Editing a helical minibinder against an S8 family serine peptidase

The target was an S8 family serine peptidase from Enterobacteriaceae, possibly a single domain of that protein, and the starting design was a 66-residue minibinder. All structures and effects described here were computed, and none was confirmed by experiment.

Target sequence: MKIITLFMIFFLTSCTTHNEQKTYENTERVIVTYSEGSKSIILADASRAGLPVVYEMNNMNIVVLSIPEKNVEQVIKRLESLDGVLGVQKDRKEVSLQ

Starting design: SEFDEFLDGLSEEELRILVSRALRILEKAENENEAAGGALSPAVEMRVRMAEKIIRKYREILEKQQ

Predicted structure:
Amino acid sequence: MKIITLFMIFFLTSCTTHNEQKTYENTERVIVTYSEGSKSIILADASRAGLPVVYEMNNMNIVVLSIPEKNVEQVIKRLESLDGVLGVQKDRKEVSLQ
Amino acid sequence: SEFDEFLDGLSEEELRILVSRALRILEKAENENEAAGGALSPAVEMRVRMAEKIIRKYREILEKQQ
């Protein structure tokens, strides 16, 4: 790995604090990446299931949902089946540099 | 650029790990921008640009799989 690339990755990980984004107790943040025009399908599903939307990045077609830990695998599987969902992943907590 | 070449060499799993970090950087930058009244420091802007490149690369890979 080139030194410049390692330096850039190091910049991406710097200045992370233990006071992170709001996290509901006993929940997981899940990152949903969607195709253009499909956000409403995801929001309708989240609203029906009572899942809070905790972050949106519309210019990148990403929405982050808060999902109860006990259901998270089931909800991920359901989200992956929705039309226009490109990928679903758990949001990893900041553990490596804290 | 060298960063673009680095991203081209990553697996989807490696990109997913970076996407999580990139989103935290962007969320933090949005909060700082609101608090600071519009302008971000050059160092923060650099991190934002790199975070956006990571997310765009990930989305490109996902779209090709569809």

The binder laid its second and third helices across the target's strands and an adjoining loop. On helix 2, Leu23 sat against target Ile31, Met57 and Ile62, and Leu26 against target Met57. Polar side chains flanked this nonpolar patch. Binder Arg16 and Ser20 hydrogen-bonded to target Gln89, Arg24 paired with target Asp91 and Glu94, Glu27 paired with target Arg29, and Glu30 hydrogen-bonded to target Tyr55.

On helix 3, Glu52, Ile55, Arg56 and Arg59 surrounded the target's loop residue Met60, and Tyr58 hydrogen-bonded to target Gln89. Binder Leu62 rested on target Thr33 and Leu86, and the terminal Gln66 also met Leu86. Each variant was made from the running best, initially this design, and compared with it.

1. R24Q and E30W together were predicted to destabilize the complex. Binder Arg24 had formed salt bridges with target Asp91 and Glu94 and a hydrogen bond to the backbone of target Arg92, whereas the neutral glutamine only grazed Asp91. Binder Trp30 kept none of the glutamate's hold on target Tyr55. Either loss could have been responsible, and the starting design remained the running best.

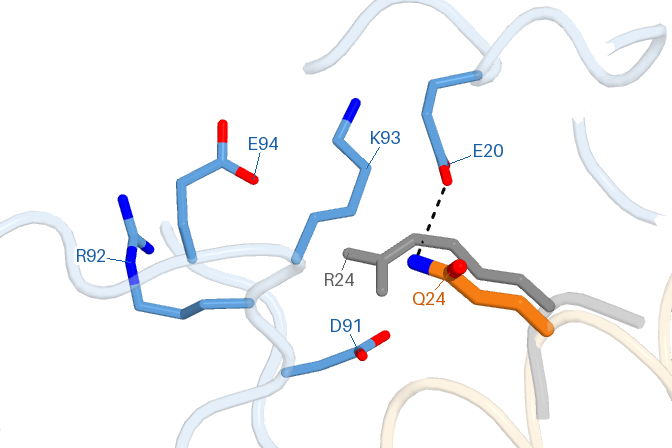
R24Q near target Asp91, Arg92 and Glu94, with the old side chain in gray, the new one in orange and target residues in blue. In every panel, a dashed line is a polar contact in that particular model; the discussion ignores those that don't recur across predictions.

2. With L26I, the binder was predicted to bind better. Isoleucine at this helix 2 position touched target Met57 as leucine had, and binder Ile55 now reached that methionine too. Isoleucine branches closer to the backbone, which may have let the two helices fit more snugly around Met57. This variant became the running best.

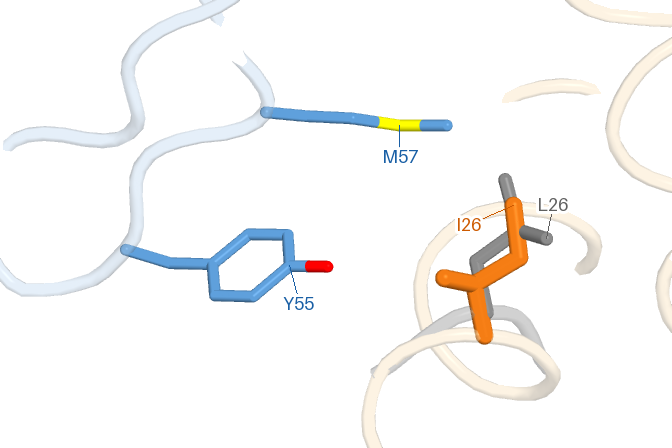
L26I beside target Tyr55 and Met57.

3. E30A was predicted to weaken binding, and was dropped. Binder Glu30 had both leaned on target Tyr55 and hydrogen-bonded to it, but alanine, short and without a polar group, hardly reached the ring. Binder Ser20 also lost its hydrogen bond to target Gln89. As a lone edit, this suggested that the glutamate made a useful contribution.

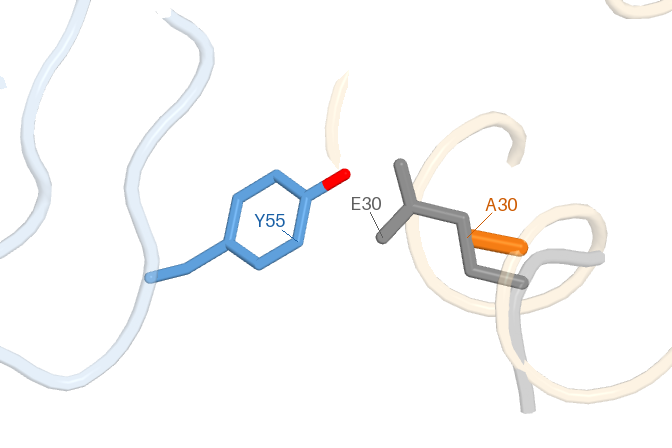
E30A next to target Tyr55.

4. The variant E30Y was predicted to bind far worse. Although tyrosine can form hydrogen bonds, binder Tyr30 found no lasting partner in place of target Tyr55. Binder Ser20 again let go of target Gln89, and binder Arg24 came close to the like-charged target Arg29. An aromatic ring seemed a poor substitute for a flexible carboxylate here, and Glu30 stayed.

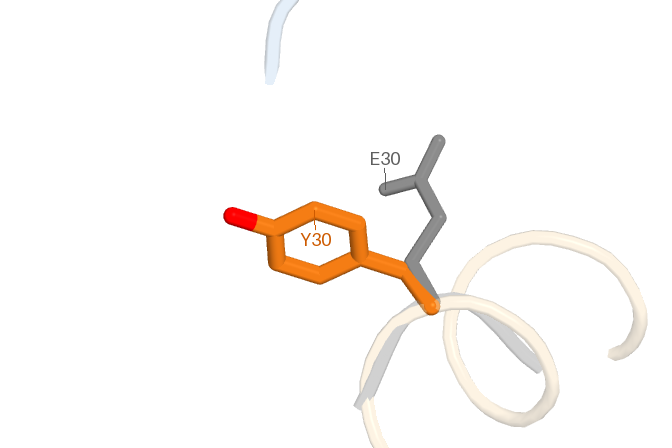
E30Y, with the old binder laid onto the new pose and no target residue close enough to draw.

5. Combining F3V, R56S and E63Q left predicted binding about the same. Position 3, on helix 1, had no consistent contact with the target in either form. Binder Ser56 gave up most of the arginine's contact with target Met60, while position 63 only brushed target Leu86 before and after. These positions appeared tolerant of the edits, but none was carried forward.

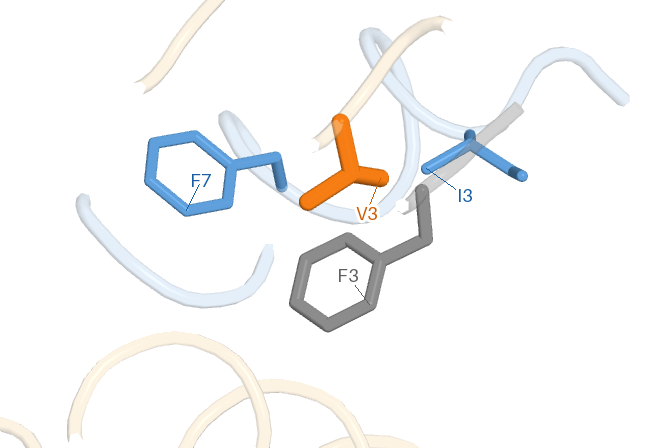
F3V with target Ile3 and Phe7.

6. N31R, E45Q and I55F were together predicted to stabilize the complex. Binder positions 31 and 45 stayed clear of the target. On helix 3, Ile55 had touched target Met57 and Met60, and the larger Phe55 added target Ile62. The pose shifted, bringing binder Val19 against target Ile31 and Gln89, while binder Leu23 left target Ile62 and Ser20 lost its bond to target Gln89. An aromatic ring among methionines is a plausible source of the gain, although no variant isolated it. All three edits entered the running best.

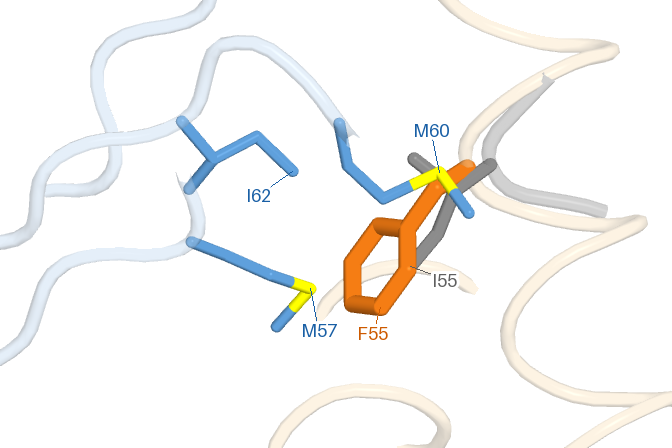
I55F among target Met57, Met60 and Ile62.

7. I17V made no appreciable difference to the predicted stability of the complex. Binder Ile17, on helix 2, had touched Val95 and Leu97 near the target's C-terminus, and the shorter valine no longer did so reliably. That peripheral contact was apparently worth little. The running best kept its isoleucine.

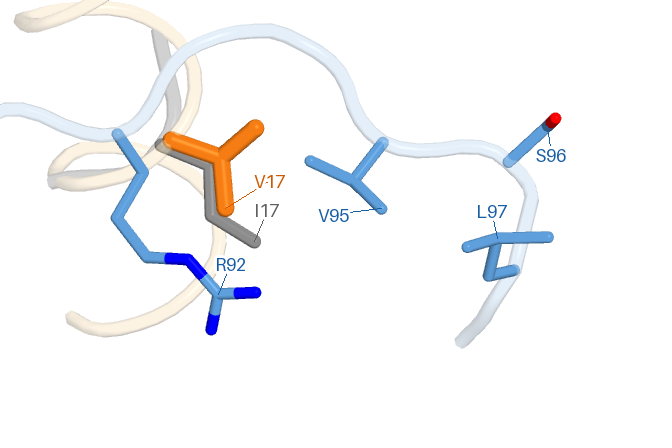
I17V near target Arg92, Val95, Ser96 and Leu97.

8. The variant carrying R24S, E52Q and R59E was predicted to bind far worse, and was discarded. It could not be placed on the target with confidence, so its new contacts were unknown. Previously, binder Arg24 had paired with target Asp91, Glu52 had touched target Met60, and Arg59 had lain against target Thr33 and Leu86 while hydrogen-bonding to the Met60 backbone. Glutamate cannot donate that bond, and removing both arginines may have loosened both helices.

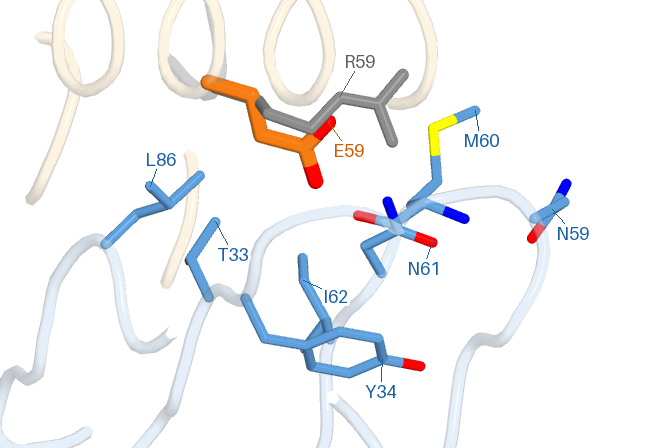
R59E near target Thr33, Met60 and Leu86, with the variant laid onto the earlier design's pose.

9. R24F, E30L and F55Y were predicted to destabilize the complex severely. No reliable pose emerged, and the running best stood. Nonpolar side chains at binder positions 24 and 30 could not supply the salt bridge to target Asp91 or the hydrogen bond to target Tyr55. Binder Tyr55 also added a hydroxyl to a ring that had occupied nonpolar surroundings. The individual costs could not be separated.

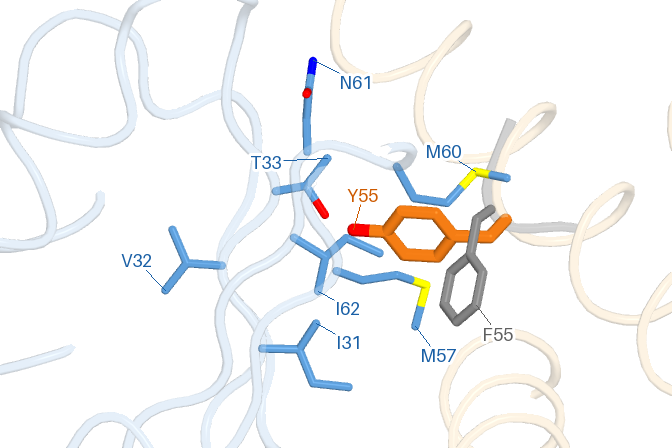
F55Y near target Met57, Met60 and Ile62, with the variant laid onto the earlier design's pose.

10. For L62V, the prediction was weaker binding. Binder Leu62 had spanned target Thr33 and Leu86, but valine reached only Leu86. Binder Tyr58 came against Thr33 and lost its hydrogen bond to target Gln89. Leucine's reach probably suited this end of helix 3, and valine is also less comfortable in a helix. Leu62 was retained.

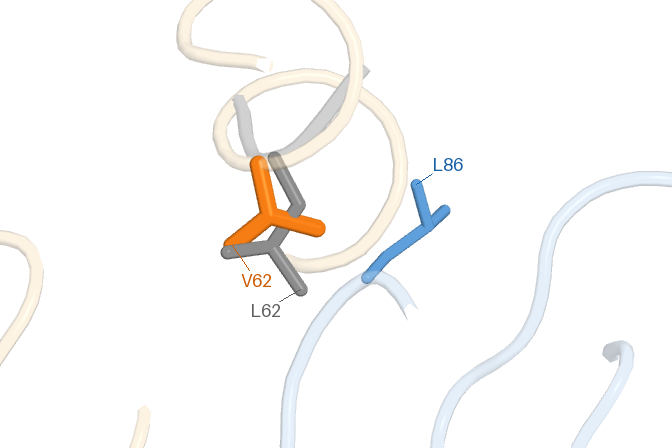
L62V beside target Leu86, with the old binder laid onto the new pose.

11. With L23K, I26L and F55Y, the binder was predicted to bind much worse, and its placement became uncertain. Binder Leu23 had rested on target Ile31 and Tyr55, Ile26 on target Tyr55 and Met57, and Phe55 on target Met57, Met60 and Ile62. A charge and a hydroxyl would probably be costly to bury in this patch, and I26L reversed an earlier gain. None of the edits was kept.

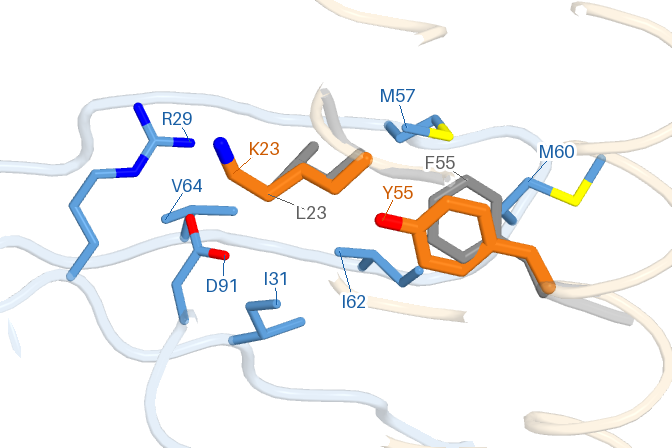
L23K and F55Y near target Ile31, Met57, Met60 and Ile62, with the variant laid onto the earlier design's pose.

12. R56K was predicted to bind about as well as the running best, which stayed unchanged. Lysine preserved the positive charge but not the arginine's contact with target Met60. Together with the serine tried earlier, this suggested that the interface depended little on binder position 56.

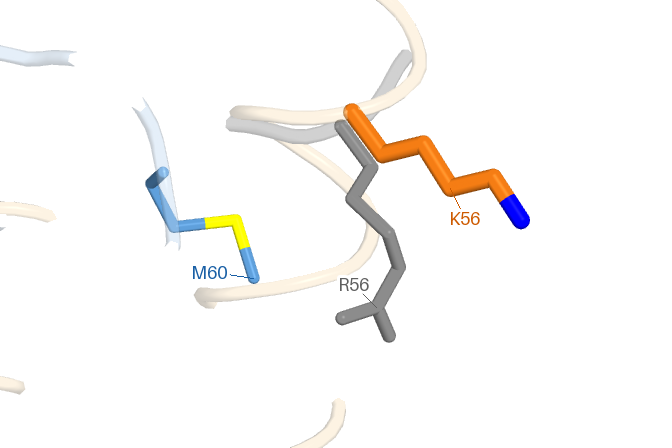
R56K next to target Met60.

13. The pair N33A and I61V was predicted to stabilize the complex. Neither binder position held a lasting contact with the target, before or after. Elsewhere, binder Arg59 gained a contact with target Asn61, and binder Tyr58 lost its hydrogen bond to target Gln89. These changes did not clearly explain the result, though alanine's preference for helices might have helped. Both edits joined the running best.

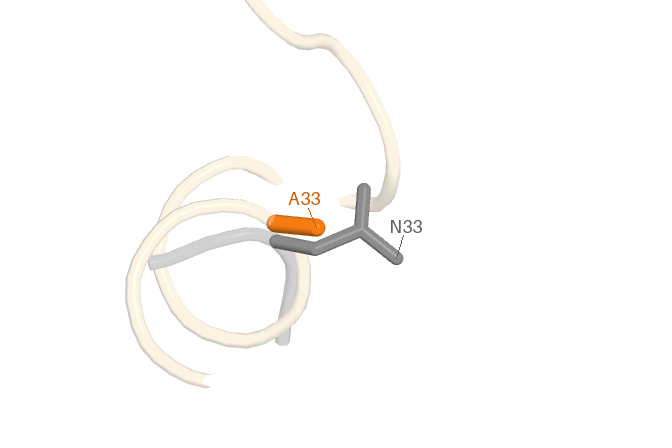
N33A, with no target residue close enough to draw.

14. E63D was predicted to destabilize the complex greatly, and was not adopted. Binder Glu63 had by now settled against target Leu86. Aspartate, one methylene shorter, scarcely reached it, and binder Arg59 lost its contact with Leu86 as well. Since glutamine had been tolerated in an earlier combination, length or helix preference may have mattered more than charge. The modest contact changes did not fully account for so large an effect.

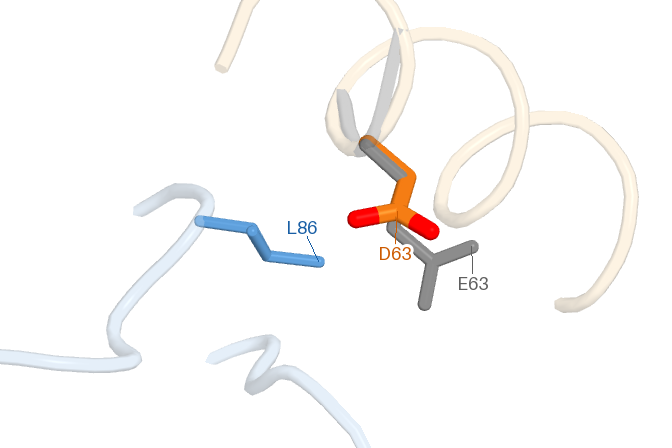
E63D beside target Leu86, with the old binder laid onto the new pose.

15. L23Q, I26Y and Y58W gave a variant predicted to bind far worse. Binder Gln23 kept target Ile31, traded target Tyr55 for Val64 and hydrogen-bonded to target Arg29. Binder Tyr26 touched target Tyr55 and Met57 and hydrogen-bonded to target Asn59, while Trp58 stayed as marginal as the tyrosine it replaced. The pose shifted, separating binder Val19 from target Ile31 and binder Arg59 from target Thr33. The new hydrogen bonds apparently could not offset the altered fit, and the running best remained.

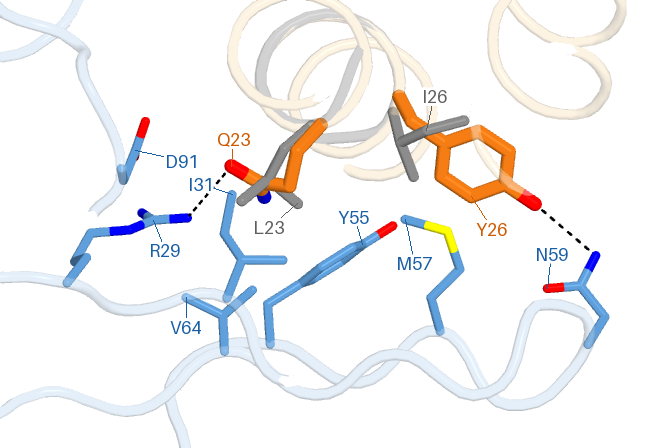
L23Q and I26Y near target Arg29, Ile31, Tyr55, Met57 and Asn59, with the old binder laid onto the new pose.

16. Making E30S and L62M together was predicted to worsen binding. Binder Ser30 lost the hydrogen bond to target Tyr55, probably being too short, and merely skimmed target Leu12. Binder Met62 kept target Leu86 but not Thr33, as valine had. Both losses echoed earlier single edits, so both may have contributed, and neither edit was retained.

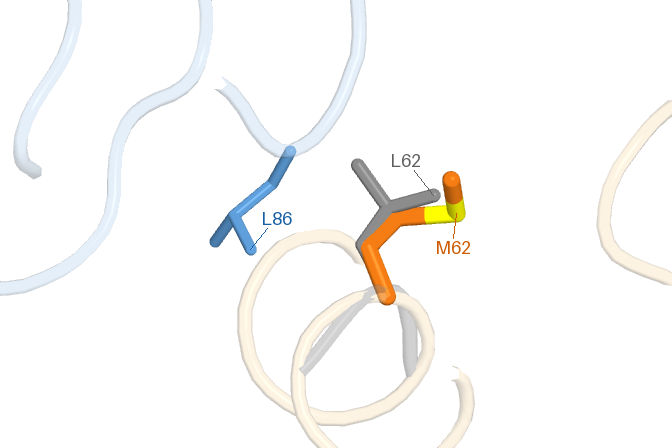
L62M beside target Leu86, with the old binder laid onto the new pose.

17. E27D, F55W and L62I were predicted to destabilize the complex sharply, leaving no dependable pose. Binder Glu27 had paired with target Arg29 and leaned on target Tyr55, a reach that aspartate might lack. Tryptophan may have been too bulky for the space binder Phe55 filled, and isoleucine changed the shape facing target Thr33 and Leu86. These explanations remained conjectures, and the variant was set aside.

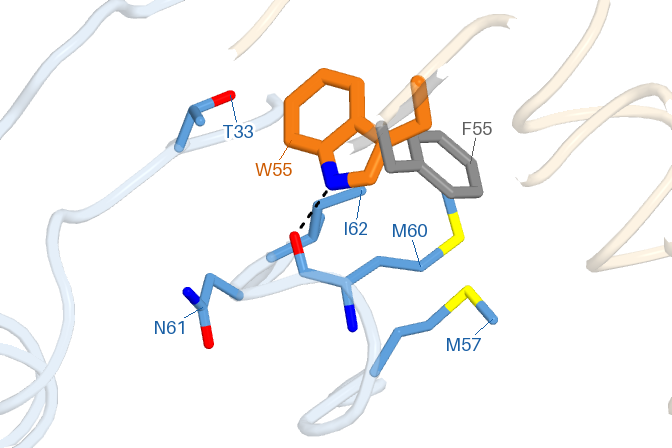
F55W near target Thr33, Met57, Met60 and Ile62.

18. The variant with S11N, R24D and E52Q was predicted to bind much worse, and it docked in a different pose. Binder Asn11, at a previously uninvolved loop position, hydrogen-bonded to target Tyr55. Binder Asp24 lay against target Gln89 instead of pairing with Asp91, and Gln52 left target Met60 for a faint contact with target Leu6. Repulsion between the new aspartate and target Asp91 may have disfavored the earlier arrangement. The edits were dropped.

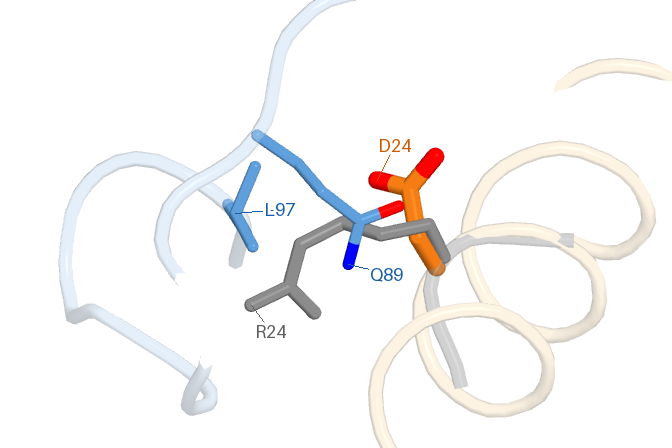
R24D near target Gln89 and Leu97, with the old binder laid onto the new pose.

19. R24H, E27P and Q66Y were predicted to destabilize the complex substantially. In a shifted pose, binder His24 touched target Cys15 and the salt bridge to target Asp91 was gone. Binder Pro27 still met target Tyr55 but could not pair with target Arg29, and proline tends to distort a helix. Binder Tyr66 touched target Leu86 as glutamine had. The helix 2 edits were the likelier causes, and the running best was unchanged.

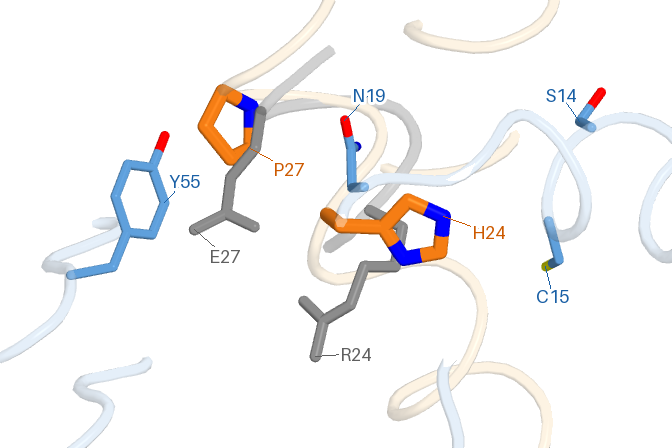
R24H and E27P near target Cys15 and Tyr55, with the old binder laid onto the new pose.

The best design overall was variant 13, which carried L26I, N31R, N33A, E45Q, I55F and I61V. It was predicted to bind far better than the starting design, and its interface was modelled with confidence.

Final design: SEFDEFLDGLSEEELRILVSRALRIIEKAEREAEAAGGALSPAVQMRVRMAEKIFRKYREVLEKQQ

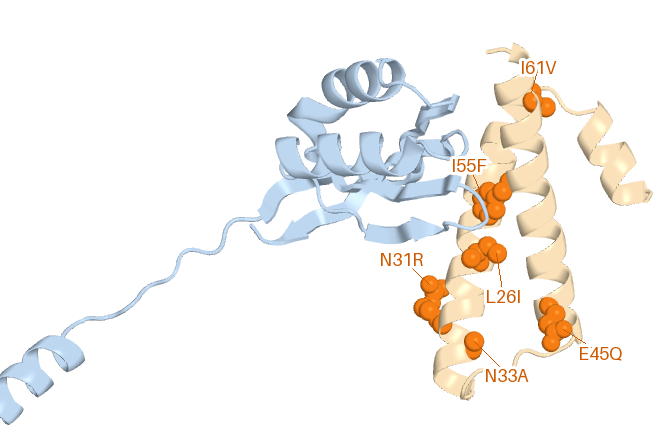
The whole final complex, with the target in pale blue, the binder in pale orange and side chains that differ from the start as orange spheres.

The predictions favored a nonpolar center, with binder Val19, Leu23, Ile26 and Phe55 covering target Ile31, Tyr55, Met57, Met60 and Ile62. Only Ile26 was shown to help on its own. Variants with charged or polar residues at binder position 23, or tyrosine or tryptophan at 55, were disfavored, though each carried other edits.

Around that center, the predictions favored long charged side chains: binder Arg24 for target Asp91, Glu27 for target Arg29, Glu30 for target Tyr55 and Arg59 for the target Met60 backbone. The evidence was firmest for Glu30, since the others were replaced only in combinations. Near target Thr33 and Leu86, leucine was preferred at binder position 62 and glutamate over aspartate at 63, while positions 17 and 56 tolerated the edits tried. On these predictions, a binder should avoid shortening the side chains at 30, 62 and 63, placing aromatic rings at 30, removing or reversing the flanking charges, and burying polar groups in the center.